A helical glutamine, met by the antibody through both packing and a backbone hydrogen bond, marked this site on the ribosomal protein S18 acetylase RimI from Paenibacillus. The binder was an antibody Fv. All structures and outcomes reported here were predicted by a structural model and, though plausible, have not been verified by measurement.

Target sequence: MSEVQICPMRIEDYDKIAHFWSKIFGNTISLEFDSRERISAYLKRNPEFSTVAKKGDDIIGTVLCGHDGRRGSLYHVAVSEEYRHKGIANEMVQRSLSLLKQEGIGHAMLFAYLENTTAIQYWKKNRWVALPNVLYHYKHL

Starting Fv: VH: EVQLQESGPSLVKPSQTLSLTCSVTGDSVTKLQMNWIRKFPGNKLEYMGYINKRGGADYSPSLKSRISITRDTSKNQHYLQLNSVTSEDTATYYCASATATTAPFFGYWGQGTTLTVSS VL: DIVMTQSHKFMSTSVGHRVSITCKASQDIQTQVAWYQQKPGQSPKLLIYWARRRDTGVPDRFTGSGSGTDFTLTISNVQSEDLADYFCQQAYLDPYTFGGGTKLEIK

A model of the two together, with the target as the first chain:
Amino acid sequence: MSEVQICPMRIEDYDKIAHFWSKIFGNTISLEFDSRERISAYLKRNPEFSTVAKKGDDIIGTVLCGHDGRRGSLYHVAVSEEYRHKGIANEMVQRSLSLLKQEGIGHAMLFAYLENTTAIQYWKKNRWVALPNVLYHYKHL
Amino acid sequence: EVQLQESGPSLVKPSQTLSLTCSVTGDSVTKLQMNWIRKFPGNKLEYMGYINKRGGADYSPSLKSRISITRDTSKNQHYLQLNSVTSEDTATYYCASATATTAPFFGYWGQGTTLTVSS
Amino acid sequence: DIVMTQSHKFMSTSVGHRVSITCKASQDIQTQVAWYQQKPGQSPKLLIYWARRRDTGVPDRFTGSGSGTDFTLTISNVQSEDLADYFCQQAYLDPYTFGGGTKLEIK
């Protein structure tokens, strides 16, 4: 298969997904927070919403997606550099968003680092609205 | 396998209310967003609206004032109601749903039911 | 609303030939388009989604191409059973809209 495949994220691909995330996100991601156990639980609670792009056996893109019954969330949206500008991110994101919509979830959110101007422009072009007056707060429990 | 089948009257008089049923087998109506599409005699297709997995509905702006899409989870059926019909509502009516793979595009279609609005 | 235009309402061809059916969107819709086949007396059947991906069971002689505003469904080695109406559909913005259809006739 030489064609890029867009399919649901499965825990069976975790090692390849984690390697992909480390390569793309580097120090901005914690694989302890995104451990096999945590991702497995996330996918079980949120079946079918997360998306991967594959070329053969290789993971070349991801969208981690779920909801809490009110809002949907997208995390770890990325496409491998050599496969960018081919509409793959659009397909993955729209697959995940359409499934949220079918579930009755009318709003989705994501975070983008302020210094990542490429990601910010991508989301703007795709009609996402930035909320500049909101701070994200984190607490360890 | 999911299967969809429309049913209802084949003839309705002007100003009356059209009521159609989409019966679902192979899965629960709570696990499918159901969409309604109609095809006019001139081969034009029109998206009418949907009901999502939680029973929330939304409609095409052109129909919003007179359309209602509902469901009955105990009968595993969806319903289309269109008020104040005219001859312009003569069409073949379809229910349709996406698969997880093809979303948002429609991989499941009913066989269609033809409704004529005539006095 | 996004207008989807199929410029040819009718096309005629012969078994074994190649035909291309076009669809133009009134604005950039990226690759958010599908193609449906509707044979006489049948309901629509999804052929192509995301501009180029074939649905399960669709023969590989059906191919989709395009992005942005211009989209094409190509049928290679046309068969007699390909007699049908073909519709494009966008899913970029609500409400979803369909092209006016192209009827393919087989001589």

Heavy- and light-chain residues carry the prefixes H: and L:, target residues carry none, and numbering is sequential along each chain. At the start, the heavy chain gathered around that glutamine, Gln102, and its neighbors, while the light chain covered Glu91, Gln94 and the target's N-terminal segment. Each round was compared with the parent sequence, the best design up to that point.

## Round 1

Replacing H:Lys53 with Ile was computed to be unfavorable. Isoleucine kept this CDR-H2 position's backbone hydrogen bond with Gln102 and its packing against Gln102 and Glu103. It could not form the salt bridge to Glu103, which probably explained the loss.

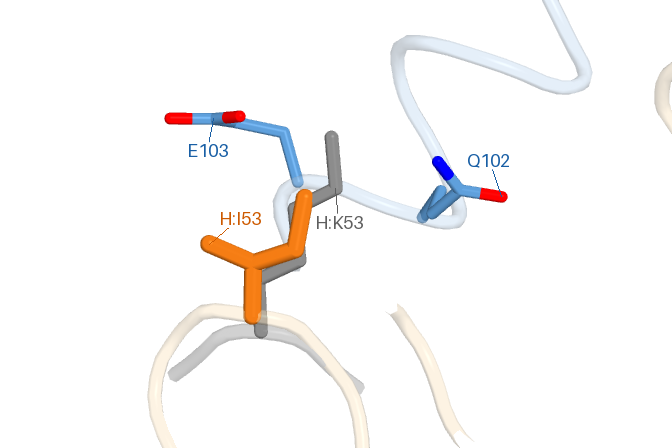
H:Lys53 to Ile beside Gln102 and Glu103, with the old side chain gray, the new one orange and target residues blue. In every panel, a dashed line is a polar contact in that particular model; the text counts only contacts that most of the models share.

## Round 2

With H:Thr101 to Tyr, the modelled interface improved, and the replacement was kept. Threonine had made no steady contact from CDR-H3, whereas tyrosine lay against Cys7 and Pro8, suggesting that its ring reached an unused nonpolar patch. Elsewhere, H:Asn52 met Gln102, and hydrogen bonds formed from L:Thr31 to Glu91 and from L:Arg52 to the Lys86 backbone.

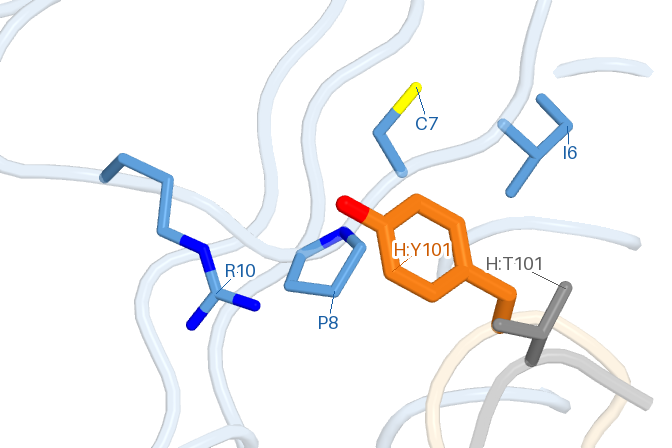
H:Thr101 to Tyr, shown with Ile6, Cys7, Pro8 and Arg10.

## Round 3

The pair L:Thr31 to Val and L:Leu93 to Ile was disfavored by the calculation. Valine lacked the hydroxyl that had bonded Glu91 from CDR-L1, and the bond from L:Arg52 to Lys86 also disappeared. Either residue at L:93 only grazed Arg127. The missing hydroxyl was a plausible cause, but was not tested alone.

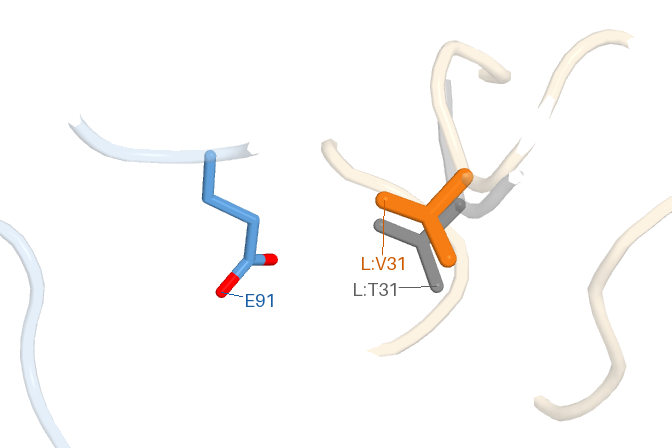
L:Thr31 to Val next to Glu91.

## Round 4

When H:Arg54 to Glu was combined with H:Tyr101 to Ser, the modelled interface deteriorated sharply. The Fv could no longer be placed reliably, so its new contacts were unknown. In the parent sequence, the arginine had hydrogen-bonded to the backbone of Gly69 and Glu103. An acid near Glu103, removal of the tyrosine ring, or both may have been responsible.

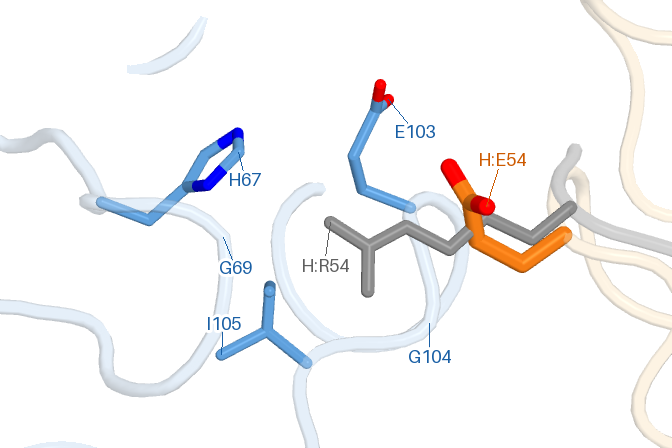
H:Arg54 to Glu, shown with Gly69, Glu103 and Gly104.

## Round 5

H:Gly56 to Gln together with H:Ala100 to Val was favored by the calculation, and both entered the parent sequence. Valine preserved alanine's contact with Glu48 and backbone hydrogen bond to Arg95, and its branched side chain also reached Pro8. The glutamine, in CDR-H2, merely brushed Gly104. Added nonpolar packing may have helped, although the two contributions were not separated.

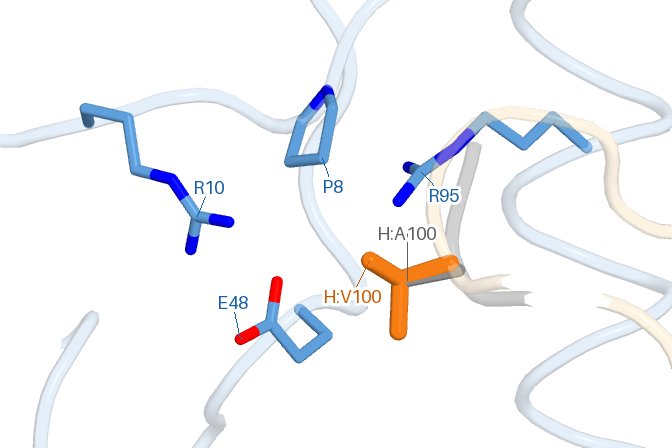
H:Ala100 to Val among Pro8, Arg10, Glu48 and Arg95.

## Round 6

H:Gln33 to Lys was computed to be strongly unfavorable. This CDR-H1 residue still rested against Gln102, but now brought a positive charge close to Lys101, making repulsion the likely cause. The light chain also lost the bond from L:Thr31 to Glu91 and the contact of L:Trp50 with Arg95.

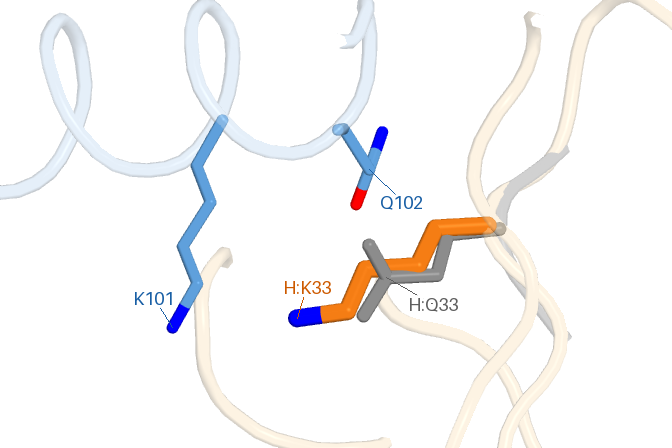
H:Gln33 to Lys beside Lys101 and Gln102.

## Round 7

The calculation disfavored H:Pro104 to Ala combined with L:Arg52 to Asn. Proline's packing against Ser98 gave way to a backbone hydrogen bond, and neighboring H:Ala103 left Leu99 for Arg95 and Gln102. Asparagine lost arginine's marginal contact with Glu3. Removing the rigid proline may have reshaped CDR-H3, but neither replacement was isolated.

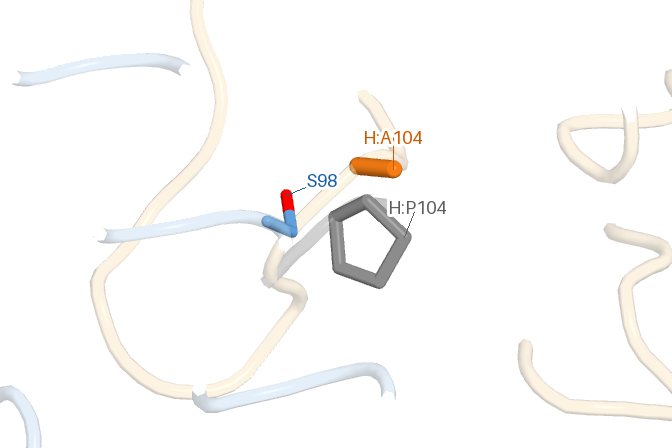
H:Pro104 to Ala next to Ser98.

## Round 8

L:Arg52 to Glu left the modelled interface essentially unchanged and was not kept. Arginine had only skimmed Glu3 from CDR-L2, and glutamate made no steady contact. The position was apparently too peripheral in this parent sequence for charge reversal to matter.

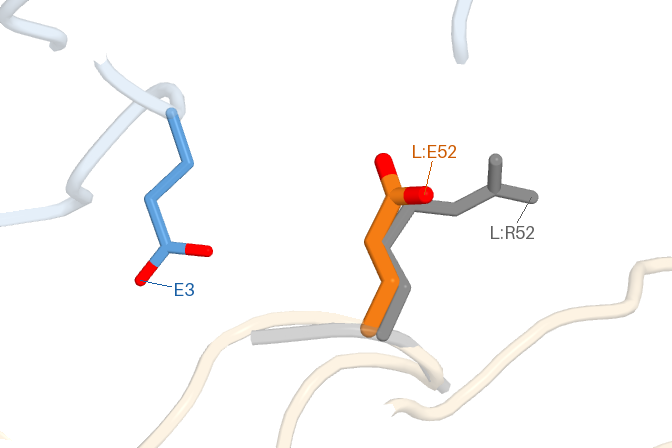
L:Arg52 to Glu, shown with Glu3.

## Round 9

H:Tyr101 to Lys with L:Arg52 to Leu was strongly disfavored by the calculation. Neither new side chain engaged the target, and the ring's contacts with Cys7 and Pro8 vanished. H:Asn52 left Gln102, and the hydrogen bonds of H:Val100 and L:Thr31 were lost, although L:Arg53 gained packing against Glu91. Rounds 2 and 8 suggested that losing tyrosine mattered more.

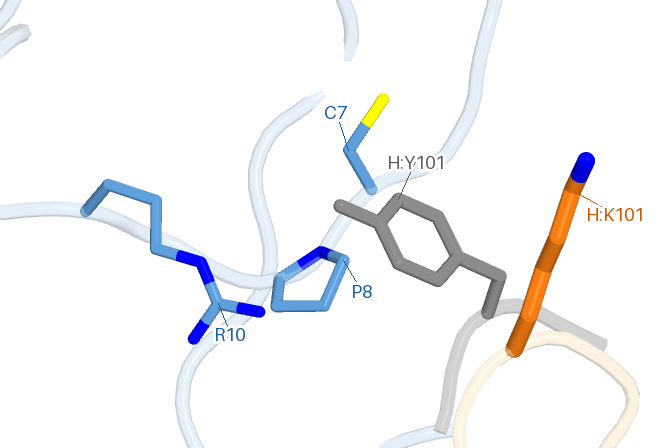
H:Tyr101 to Lys, shown with Cys7, Pro8 and Arg10.

## Round 10

L:Arg53 to Leu was computed to be favorable and was carried forward. Arginine had touched Ile6, bonded the Val4 backbone and paired with Glu91; leucine instead lay along Gln5 and Ile6. Adjacent L:Arg52 took over the Val4 bond and formed a salt bridge with Glu3, while L:Trp50 reached Ile6. The smaller, nonpolar residue seemed to suit the strand while letting its neighbor supply polar contacts.

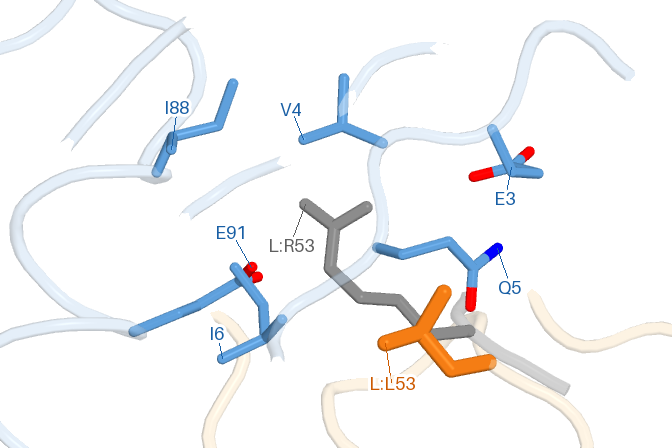
L:Arg53 to Leu, shown with Glu3, Val4, Gln5, Ile6 and Glu91.

## Round 11

After H:Arg54 to His and L:Leu53 to Gln, the modelled interface deteriorated. Arginine had bonded the backbone of Gly69, Glu103 and Gly104, whereas the shorter histidine engaged only Glu103. Glutamine hydrogen-bonded to Gln5 and the Ile6 backbone but gave up packing against Ile6. H:Tyr101 gained a bond to Arg10, while L:Arg52 lost its Glu3 salt bridge and L:Tyr92 its packing against Arg127. Either replacement could have been responsible.

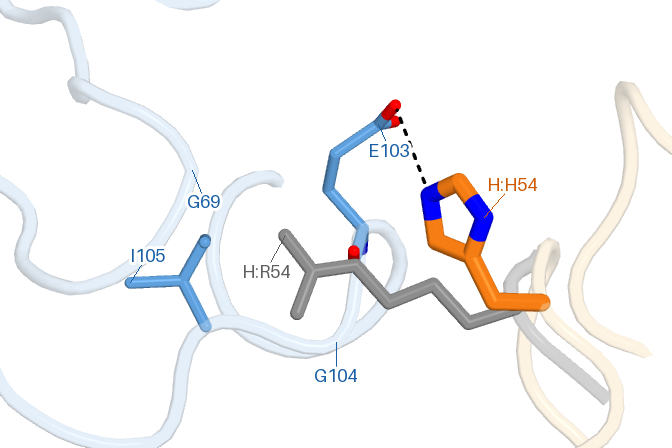
H:Arg54 to His, shown with Gly69, Glu103, Gly104 and Ile105.

## Round 12

H:Val100 to Tyr was computed to be about neutral, so valine stayed. Tyrosine retained the Glu48 contact and the backbone bond to Arg95, and also reached Leu99. The position appeared to have room for a ring without profiting from it.

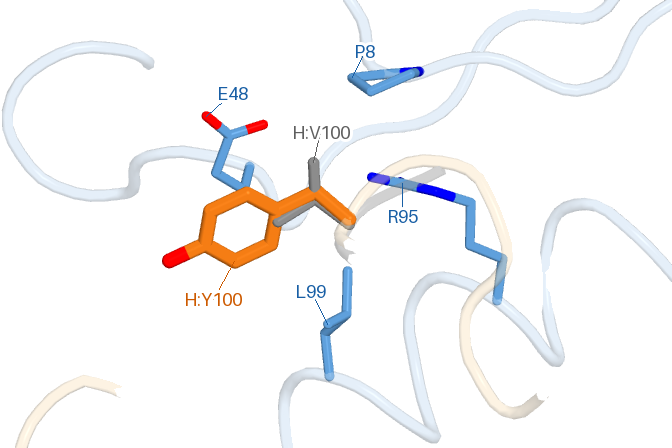
H:Val100 to Tyr among Pro8, Glu48, Arg95 and Leu99.

## Round 13

H:Pro104 to Arg was disfavored by the calculation. Arginine kept contact with Ser98 and added hydrogen bonds to it and Gln94, while H:Ala103 gained contacts with Arg95 and Gln102. However, L:Gln30, L:Gln32 and L:Trp50 lost packing against Asn90, Gln94 and Ile6, respectively. As in round 7, new hydrogen bonds apparently did not make up for proline's compact, rigid shape.

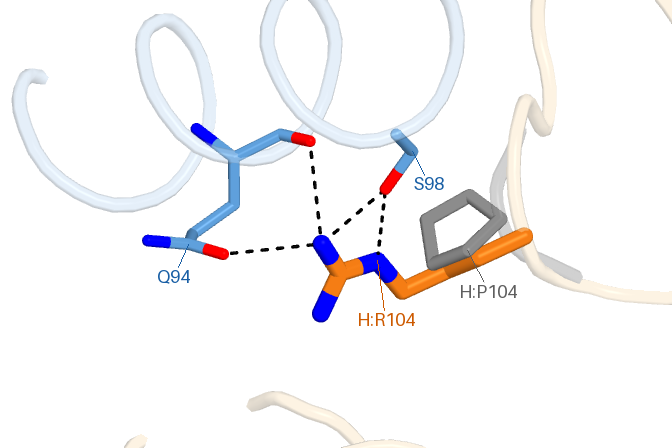
H:Pro104 to Arg beside Gln94 and Ser98.

## Round 14

L:Tyr92 to Phe made no appreciable difference to the calculation and was not adopted. The CDR-L3 ring still lay against Arg127 but no longer hydrogen-bonded to it, implying that the hydroxyl contributed little.

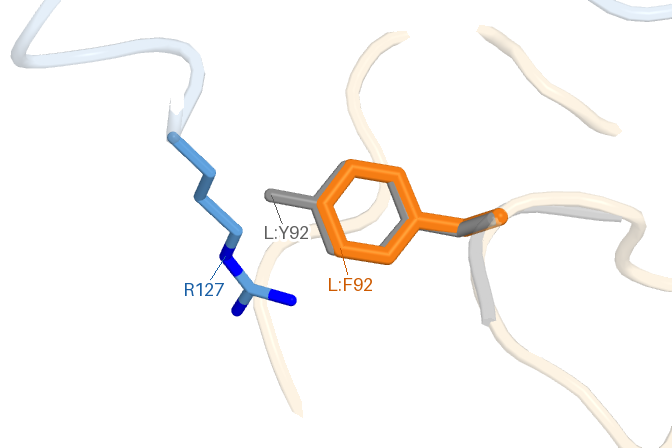
L:Tyr92 to Phe next to Arg127.

## Final design and site preferences

The best design carried H:Gly56 to Gln, H:Ala100 to Val, H:Thr101 to Tyr and L:Arg53 to Leu. It was computed to be far more favorable than the start, with a confidently predicted interface.

Final Fv: VH: EVQLQESGPSLVKPSQTLSLTCSVTGDSVTKLQMNWIRKFPGNKLEYMGYINKRGQADYSPSLKSRISITRDTSKNQHYLQLNSVTSEDTATYYCASATVYTAPFFGYWGQGTTLTVSS VL: DIVMTQSHKFMSTSVGHRVSITCKASQDIQTQVAWYQQKPGQSPKLLIYWARLRDTGVPDRFTGSGSGTDFTLTISNVQSEDLADYFCQQAYLDPYTFGGGTKLEIK

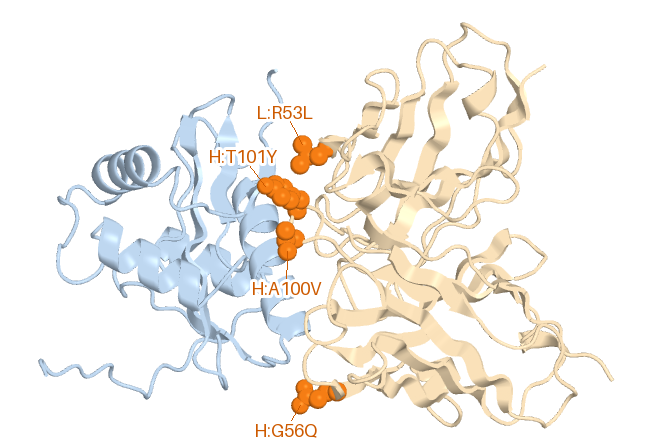
The final complex, with the target pale blue, the binder pale orange and side chains that differ from the start as orange spheres.

Along the target's N-terminal strand, the predictions favored largely nonpolar packing: tyrosine at H:101 against Pro8 and leucine at L:53 against Gln5 and Ile6. Valine or tyrosine served equally at H:100. Around Glu103, they favored long, positive side chains, with lysine at H:53 for the salt bridge and, on evidence from paired replacements only, arginine at H:54 for the backbone bonds. Along the helix, they preferred neutral glutamine at H:33, proline at H:104 and probably a hydroxyl at L:31, while either Tyr or Phe sufficed at L:92 beside Arg127. They argued against positive charge at H:33 near Lys101, removing the positive charges facing Glu103, and trading established packing for extra hydrogen bonds.